# Antibody contacts on a Fibrobacter NADAR domain protein

The binder covered a patch of helices and loops on a NADAR domain-containing protein from Fibrobacter, where hydrophobic side chains lay among acidic and basic ones. All structures and binding outcomes described here were computed, and none was measured in a laboratory.

Target sequence: MPIKVTDKHVFFYHEWLSNFWNAPFEYKGRTFFCNEQAFMWEKAVLFGDKVMEEKILVASTPQEAKRLGRKVTPFDKEKWDSVRYQVMLDINYAKYSQVEDCKNRLLDPEFDGHAFVEASPRDRIWGIGLSVTNPNIDDPANWRGAISLERSSPRFATGWSRKRILRSPTVHFPIFSKQII

The binder was an antibody Fv with a heavy chain (HC) and a light chain (LC).

Starting design: VH: EVQLQESGPSLVKPSQTLSLTCSVTGDSITSGVWSWIRKFPGNKLEYMGYIDNKGDTYYHPSLKSRISITRDTSKNQYYLQLNSVTTEDTATYYCASDIKLVWGAGTTVTVSS VL: DIVLTQSPATLSVTPGDSVSLSCRASQSIRNILHWYQQKSHESPRLLIKYANRLASGIPSRFSGSGSGTDFTLSINSVETEDFGMYFCQQDIYFKWTFGGGTKLEIK

The two are predicted to dock like this:
């Protein structure tokens, strides 16, 4: 499904903005082929699961990396929930700082001031639980799941720019913050 | 709900081995990460090491030559052994669940001749 | 090792005052920073988890903030039972380190 651009948002699903998109990048001294692989590797590292660290590093698909990450032990949901958003932001910073095609698409002037939102009908952790074809998609009040409550906040609903850090756990793109040189 | 209780001697002579037991209730020691921490008389805290759900251990480098952490999963207990103690090992010793951030009540061990 | 530096070393206050305690990490620990209170002859009592989550049973006058390297514990309107030692602790990768503590004492 192509990207849908509204006055306030860029909605995407299964595109170059996805955590599953194949775009190799360096992160913490290693090469990862997608965000999901790096994300699940960080999970294994956080909980000290050395076996899953190694298996995730050699995973060949995002689906395999995700499946392996679900097997990480020991696991504590509260600890993971407390850090996973910043982990994804750090990964996106690395990816979009390095993958020139994705960086150029992200910095397109057409998207300046927009928030990037994953329009996944099924994924209510990273997405909003609505398809890009839903006529009510641009109103955050209609968004569903854990993320939709956060999106009702004025801070979260503000426009997104290439020079700002996105704070949402929805698949958001590197914010070129004051820490970018 | 998770509770930890330290037990062992309150007095140990220099050059001997300090041995402590942590008894865990409300959770299995085959799940999570289980540690030993000590507090010196000056209120300085030292993380001594852990044993994880797989039985693998980590020891602080300053103690690595003297420390051993083991477990008995059938008793849901894990153990600290600290060899060749000196008076500088006088401290309150705590066991803890690293995942749950729960500490035992602590046991004070004095090393004195 | 990740070094945690607490300041000030001592705070002398009157009950009812509001105070802030600082903890700074030598490198980023994300938000994996916990705060404890320890009174004489007691085990540490967990106050705040993950920089800003109030632990169960802790009064709402306690709060935490910060991320990365700079963290703050705040006590709004100090009560007499609040006097004692306060420690920060980092928990990244299960190799805990502790701050040197801040003593909160009655003026």

Numbering is sequential along each chain and follows no antibody scheme. Binder residues carry HC or LC, and all others belong to the target. The HC met the target loop from T73 to D76, while the LC covered the helix from E78 to D90 and a hydrophobic patch at V45, L46 and F47.

## The target's E78 and K79 and their surroundings

Trial 1 made the swap HC I99W in CDR-H3, where the isoleucine rested against D76. Were the binder to take it on, the predicted result would be a loss of binding relative to the starting design. The variant could not be placed reliably on the target. Tryptophan may have been too bulky to fit beside this loop.

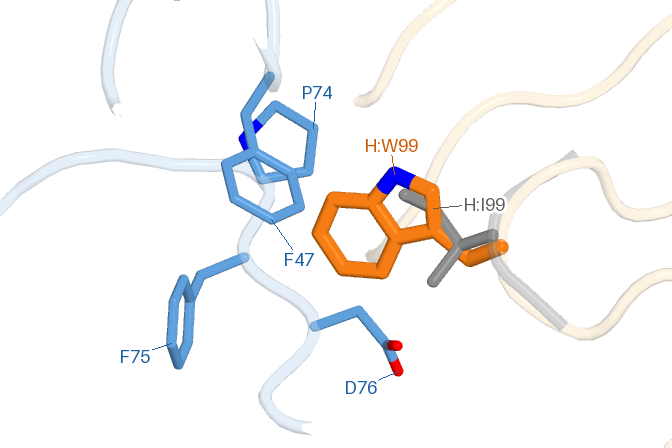
HC I99W overlaid on the earlier pose near F47, P74, F75 and D76, with the old side chain gray, the new one orange and target residues blue. Each close-up shows one of several predicted models, with close polar atoms joined by dashes; the text counts only contacts that most of the models share.

Trial 2 introduced LC K49N at a framework lysine that lay against E78 and formed a salt bridge with it. The computed effect was a looser hold on the target. No dependable pose emerged, but a shorter, neutral asparagine would presumably give up the charge pairing.

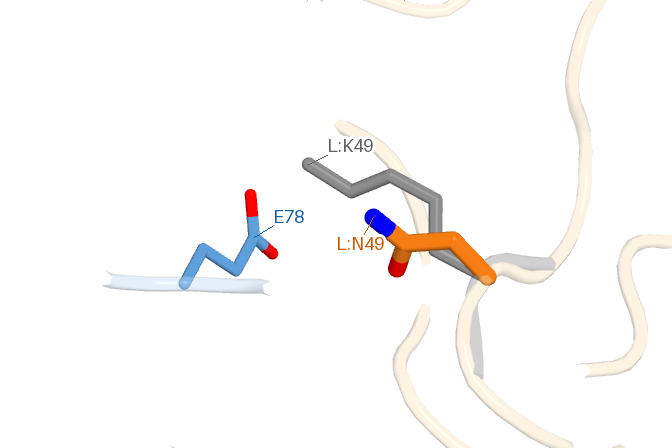
LC K49N overlaid on the earlier pose, beside target E78.

Trial 3 tested LC D91V in CDR-L3, where the aspartate held K79 through a salt bridge and a backbone hydrogen bond. With the swap applied, predicted binding stayed about flat, and the starting design was retained. The binder adopted a different pose, with the valine against V58, so the tie did not show that the original pose could spare the aspartate.

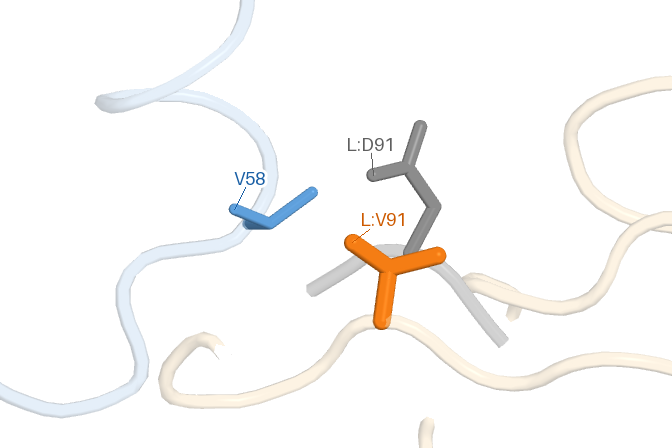
LC D91V near target V58, with the old binder laid onto the new pose.

Trial 4 placed LC I32E in CDR-L1, replacing an isoleucine nestled against K79 and V83. Against the best design so far, this was predicted to leave a far poorer binder. Its position on the target was uncertain. The cost of burying a carboxylate beside V83 probably outweighed any attraction to K79.

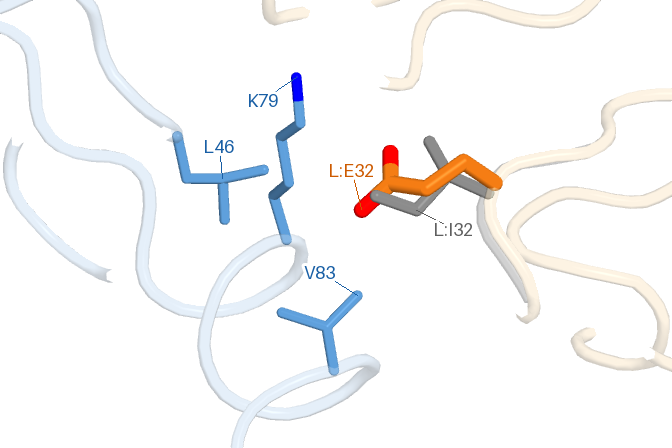
LC I32E overlaid on the earlier pose, with target L46, K79 and V83.

Trial 5 combined HC V33I + LC I32D + LC Y50D. HC V33 had touched P74, LC I32 had met K79 and V83, and LC Y50 in CDR-L2 had lain along E78, K79 and S82. The modelled result was a large loss of binding, with no trustworthy pose. New acids against the helix were a plausible cause, although the trial isolated none of the swaps.

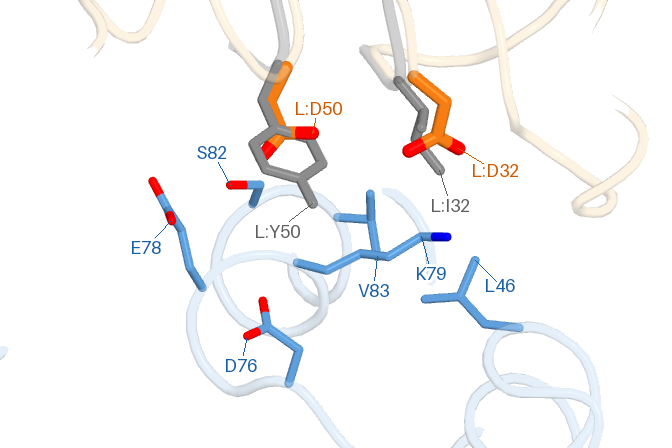
LC Y50D and LC I32D overlaid on the earlier pose, near target E78, K79, S82 and V83.

Trial 6 returned to the aspartate paired with K79, this time with LC D91W. The predicted hold was looser, and the complex had no well-defined arrangement. Both valine and tryptophan removed the charge, so their different outcomes may have reflected the ring's bulk or the alternative pose available with valine.

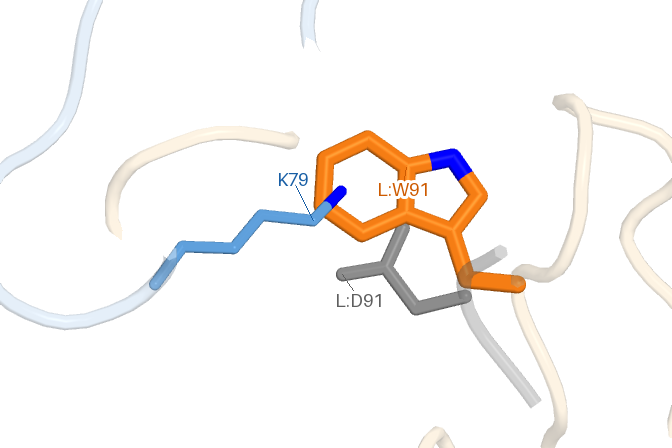
LC D91W overlaid on the earlier pose, beside target K79.

Trial 7 used LC Y50W to enlarge the aromatic ring lying along E78, K79 and S82. Computed binding went down. No new contacts could be assigned with confidence, though the larger indole may have fitted poorly against the helix.

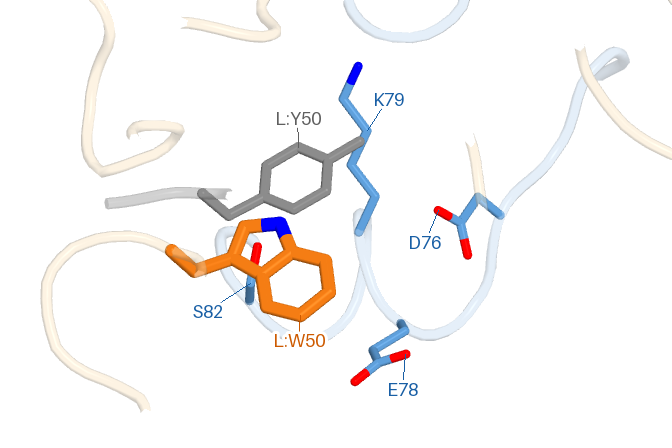
LC Y50W with target D76, E78, K79 and S82.

Trial 8 joined HC K54N + LC K49N + LC F94M. HC K54 had only grazed D49 and T73, LC K49 had paired with E78, and LC F94 had leaned on F47. The combination was predicted to make a far poorer binder, and its pose was unresolved. LC K49N alone had cost less, suggesting that one or both of the other swaps added to the damage.

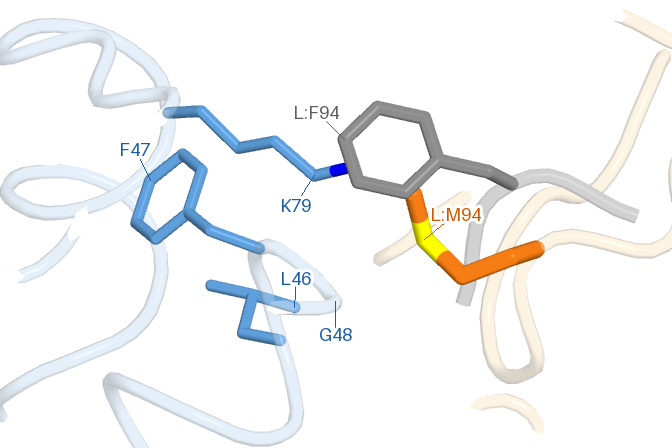
LC F94M overlaid on the earlier pose, with target L46, F47, G48 and K79.

Trial 9 put a positive charge in place of the tyrosine along E78, K79 and S82, through LC Y50R. The expected result was a large loss of binding. No reliable placement showed whether arginine could reach E78. Repulsion from K79, or partial burial of the charge, may have worked against it.

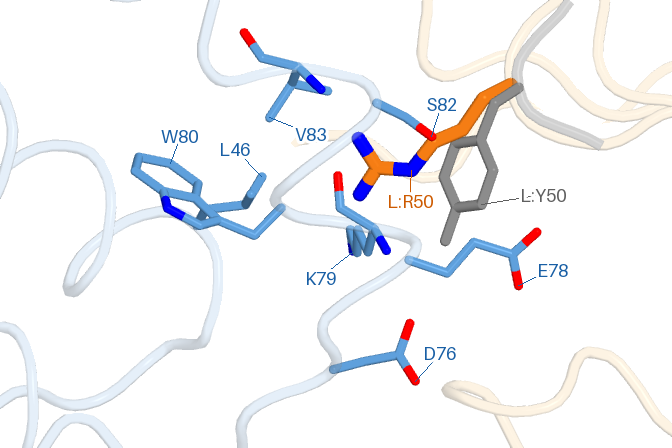
LC Y50R overlaid on the earlier pose, near target D76, E78, K79 and S82.

## The target helix toward D90

Trial 10, still built on the starting design, made LC R30Y in CDR-L1. The arginine had formed salt bridges with E42 and D90 while sitting close to the like charge of K28. The predicted hold was far tighter, and this became the best design so far. The tyrosine lay across V83, Q86 and V87 and hydrogen bonded to D90. Covering this partly hydrophobic surface and relieving the repulsion probably more than repaid the lost salt bridges.

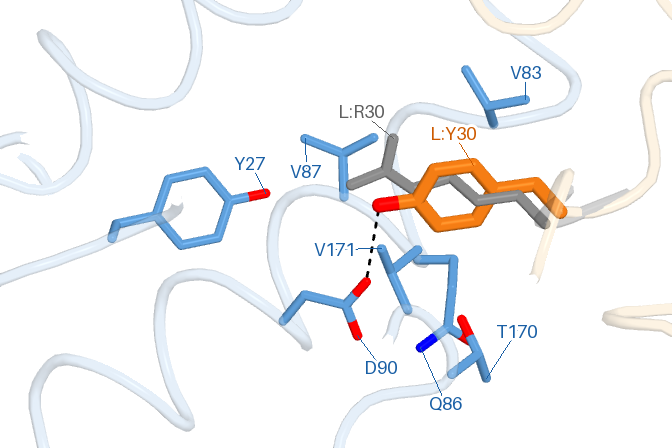
LC R30Y with target residues including V83, Q86, V87 and D90.

## The target's T73 loop and the rim of the site

Trial 11 paired HC D52N + HC N53D in CDR-H2. HC D52 had no lasting target contact, while HC N53 hydrogen bonded to T73 and rested on P74. With the pair applied, predicted binding went up, and both swaps were carried forward alongside LC R30Y. HC D53 kept the same contacts and HC N52 only brushed P74, so the contacts did not explain the gain from moving the charge one position along.

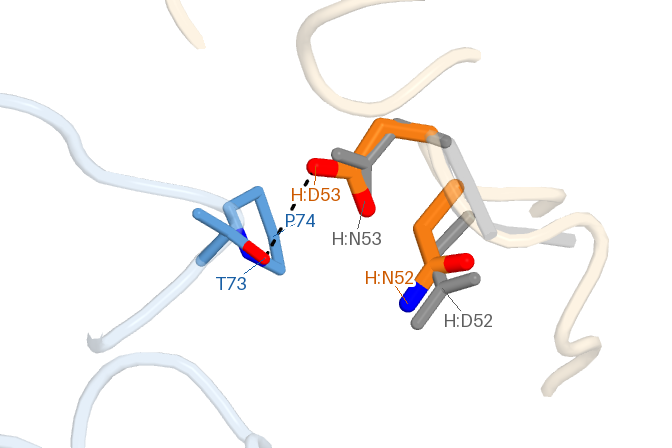
HC N53D and HC D52N beside target T73 and P74.

Trial 12 tried HC G32D + LC N31S. The glycine had been in marginal contact with P74, as had the asparagine with S82 and V83. Against the best design so far, predicted binding was essentially unchanged, and neither swap was kept. The aspartate found no steady partner, the serine skimmed S82, and HC I99 gained contact with P74. Both edited positions seemed peripheral.

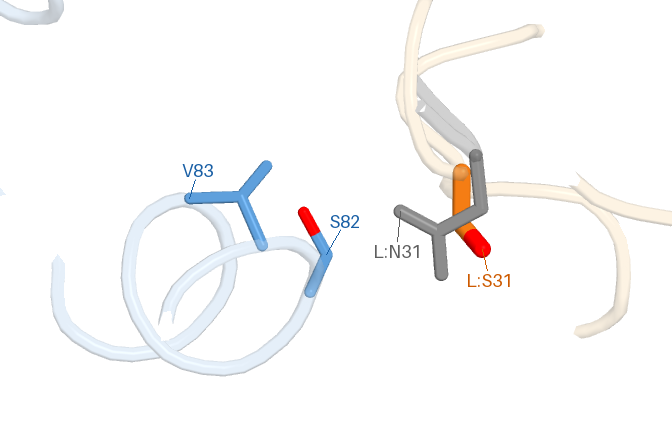
LC N31S beside target S82 and V83.

Trial 13 made LC R53F in CDR-L2, replacing an arginine that formed a salt bridge with E78. The computed result was no appreciable change in binding, so the arginine stayed. Phenylalanine made no persistent target contact. This salt bridge appeared dispensable, perhaps because LC K49 also paired with E78.

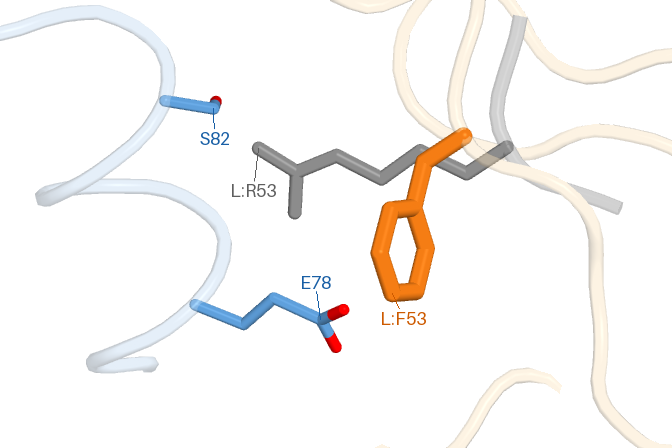
LC R53F with target E78 and S82.

Trial 14 combined HC D53P + LC Y93H. The aspartate had hydrogen bonded to T73 and touched P74, and the tyrosine had covered V45 and L46. The modelled hold was looser, and the pair was dropped. Proline kept the P74 contact without the hydrogen bond, while HC K54 lost a salt bridge to D49 and a hydrogen bond to the T73 backbone. LC H93 made a backbone-to-backbone hydrogen bond with L46, and LC Y30 gained a hydrogen bond to K28. These apparently did not make up for the lost loop contacts and hydrophobic cover, though neither swap could be blamed alone.

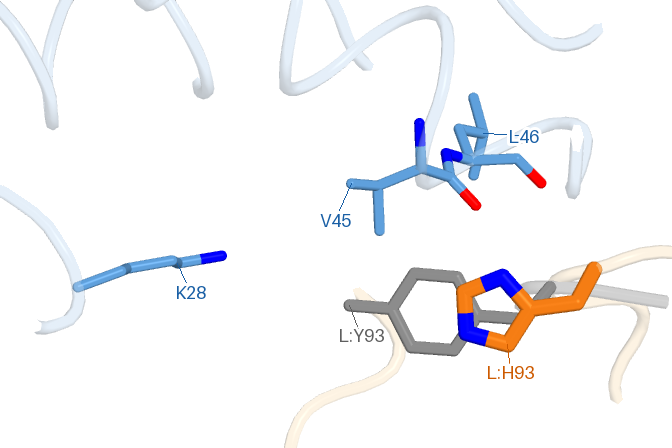
LC Y93H with target K28, V45 and L46.

## The surface beneath CDR-L2 and CDR-L3

Trial 15 tested LC Y50D by itself, at the tyrosine against E78, K79 and S82. Predicted binding fell sharply, leaving no credible pose. An acid near E78 and D76 was probably repelled. Together with the arginine result, this suggested that the position tolerated neither charge.

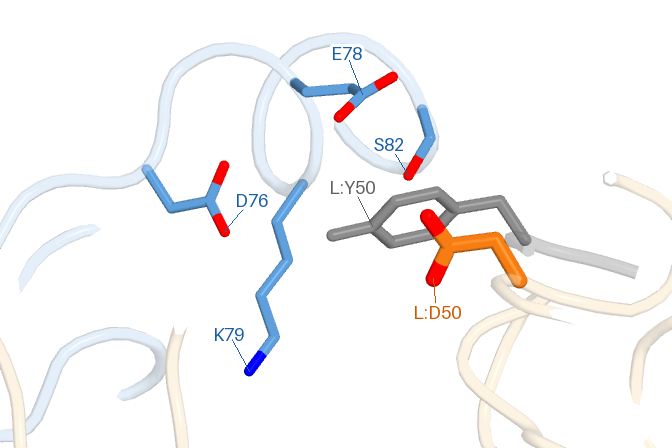
LC Y50D with target D76, E78, K79 and S82.

Trial 16 brought together LC Y50N + LC I92L + LC W96S. The tyrosine had lain along E78, K79 and S82, the isoleucine had just reached L46, and the tryptophan had no regular target contact. Against the best design so far, the set was predicted to make a better binder, and it was kept. LC N50 only brushed E78 and S82, and LC S96 had no steady partner. LC L92 settled against L46 and made a backbone hydrogen bond to K79, while LC F94 gained contact with P74. Close packing was lost between HC I99 and D76, LC Y30 and V87, and LC K49 and E78. A small neutral residue at LC position 50 may have been tolerated while CDR-L3 seated better, but no single swap could be credited.

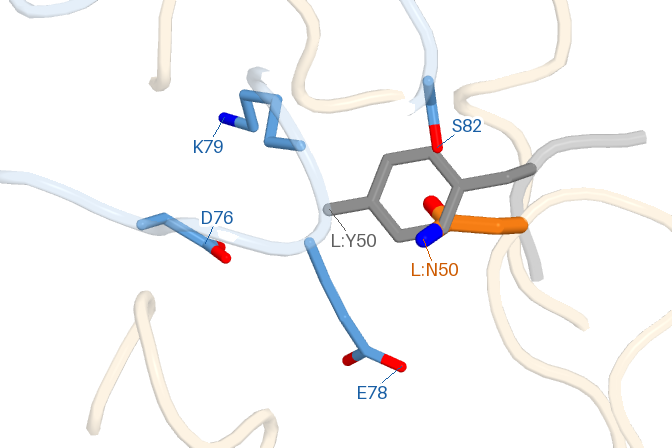
LC Y50N with target D76, E78, K79 and S82.

## The whole interface

The best design overall came from trial 16 and carried HC D52N + HC N53D + LC R30Y + LC Y50N + LC I92L + LC W96S. It was predicted to bind far better than the starting design, with a confidently modelled interface.

Final design: VH: EVQLQESGPSLVKPSQTLSLTCSVTGDSITSGVWSWIRKFPGNKLEYMGYINDKGDTYYHPSLKSRISITRDTSKNQYYLQLNSVTTEDTATYYCASDIKLVWGAGTTVTVSS VL: DIVLTQSPATLSVTPGDSVSLSCRASQSIYNILHWYQQKSHESPRLLIKNANRLASGIPSRFSGSGSGTDFTLSINSVETEDFGMYFCQQDLYFKSTFGGGTKLEIK

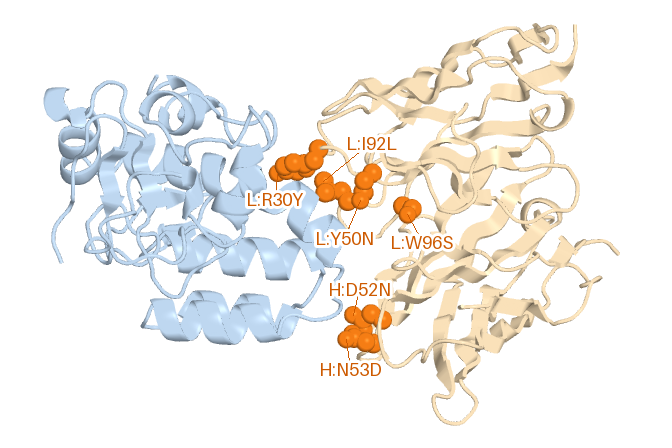
The final complex, with the target pale blue, the binder pale orange and the side chains that differ from the start as orange spheres.

Along the target helix, the predictions favored tyrosine at LC position 30 over V83 and Q86, the only single swap to bring a gain, although its V87 and D90 contacts were absent from the final model. They also favored a hydrophobic LC I32 against K79 and V83 and a positive LC K49 beside E78. In CDR-L3, the backbones of LC D91 and LC L92 held K79, while the nonpolar surfaces of LC L92, LC Y93 and LC F94 covered L46, F47 and P74. At the target loop, the preferred arrangement had HC V33 on P74, HC D53 and HC K54 hydrogen bonding to T73, and HC K54 paired with D49.

The predictions argued against acids at LC position 32, either charge at LC position 50, loss of the lysine at LC position 49, and tryptophan at HC position 99 or LC positions 50 and 91. HC D53P + LC Y93H was disfavored as a pair. HC G32, LC N31 and LC R53 appeared the most open to change, on the evidence of one substitution each.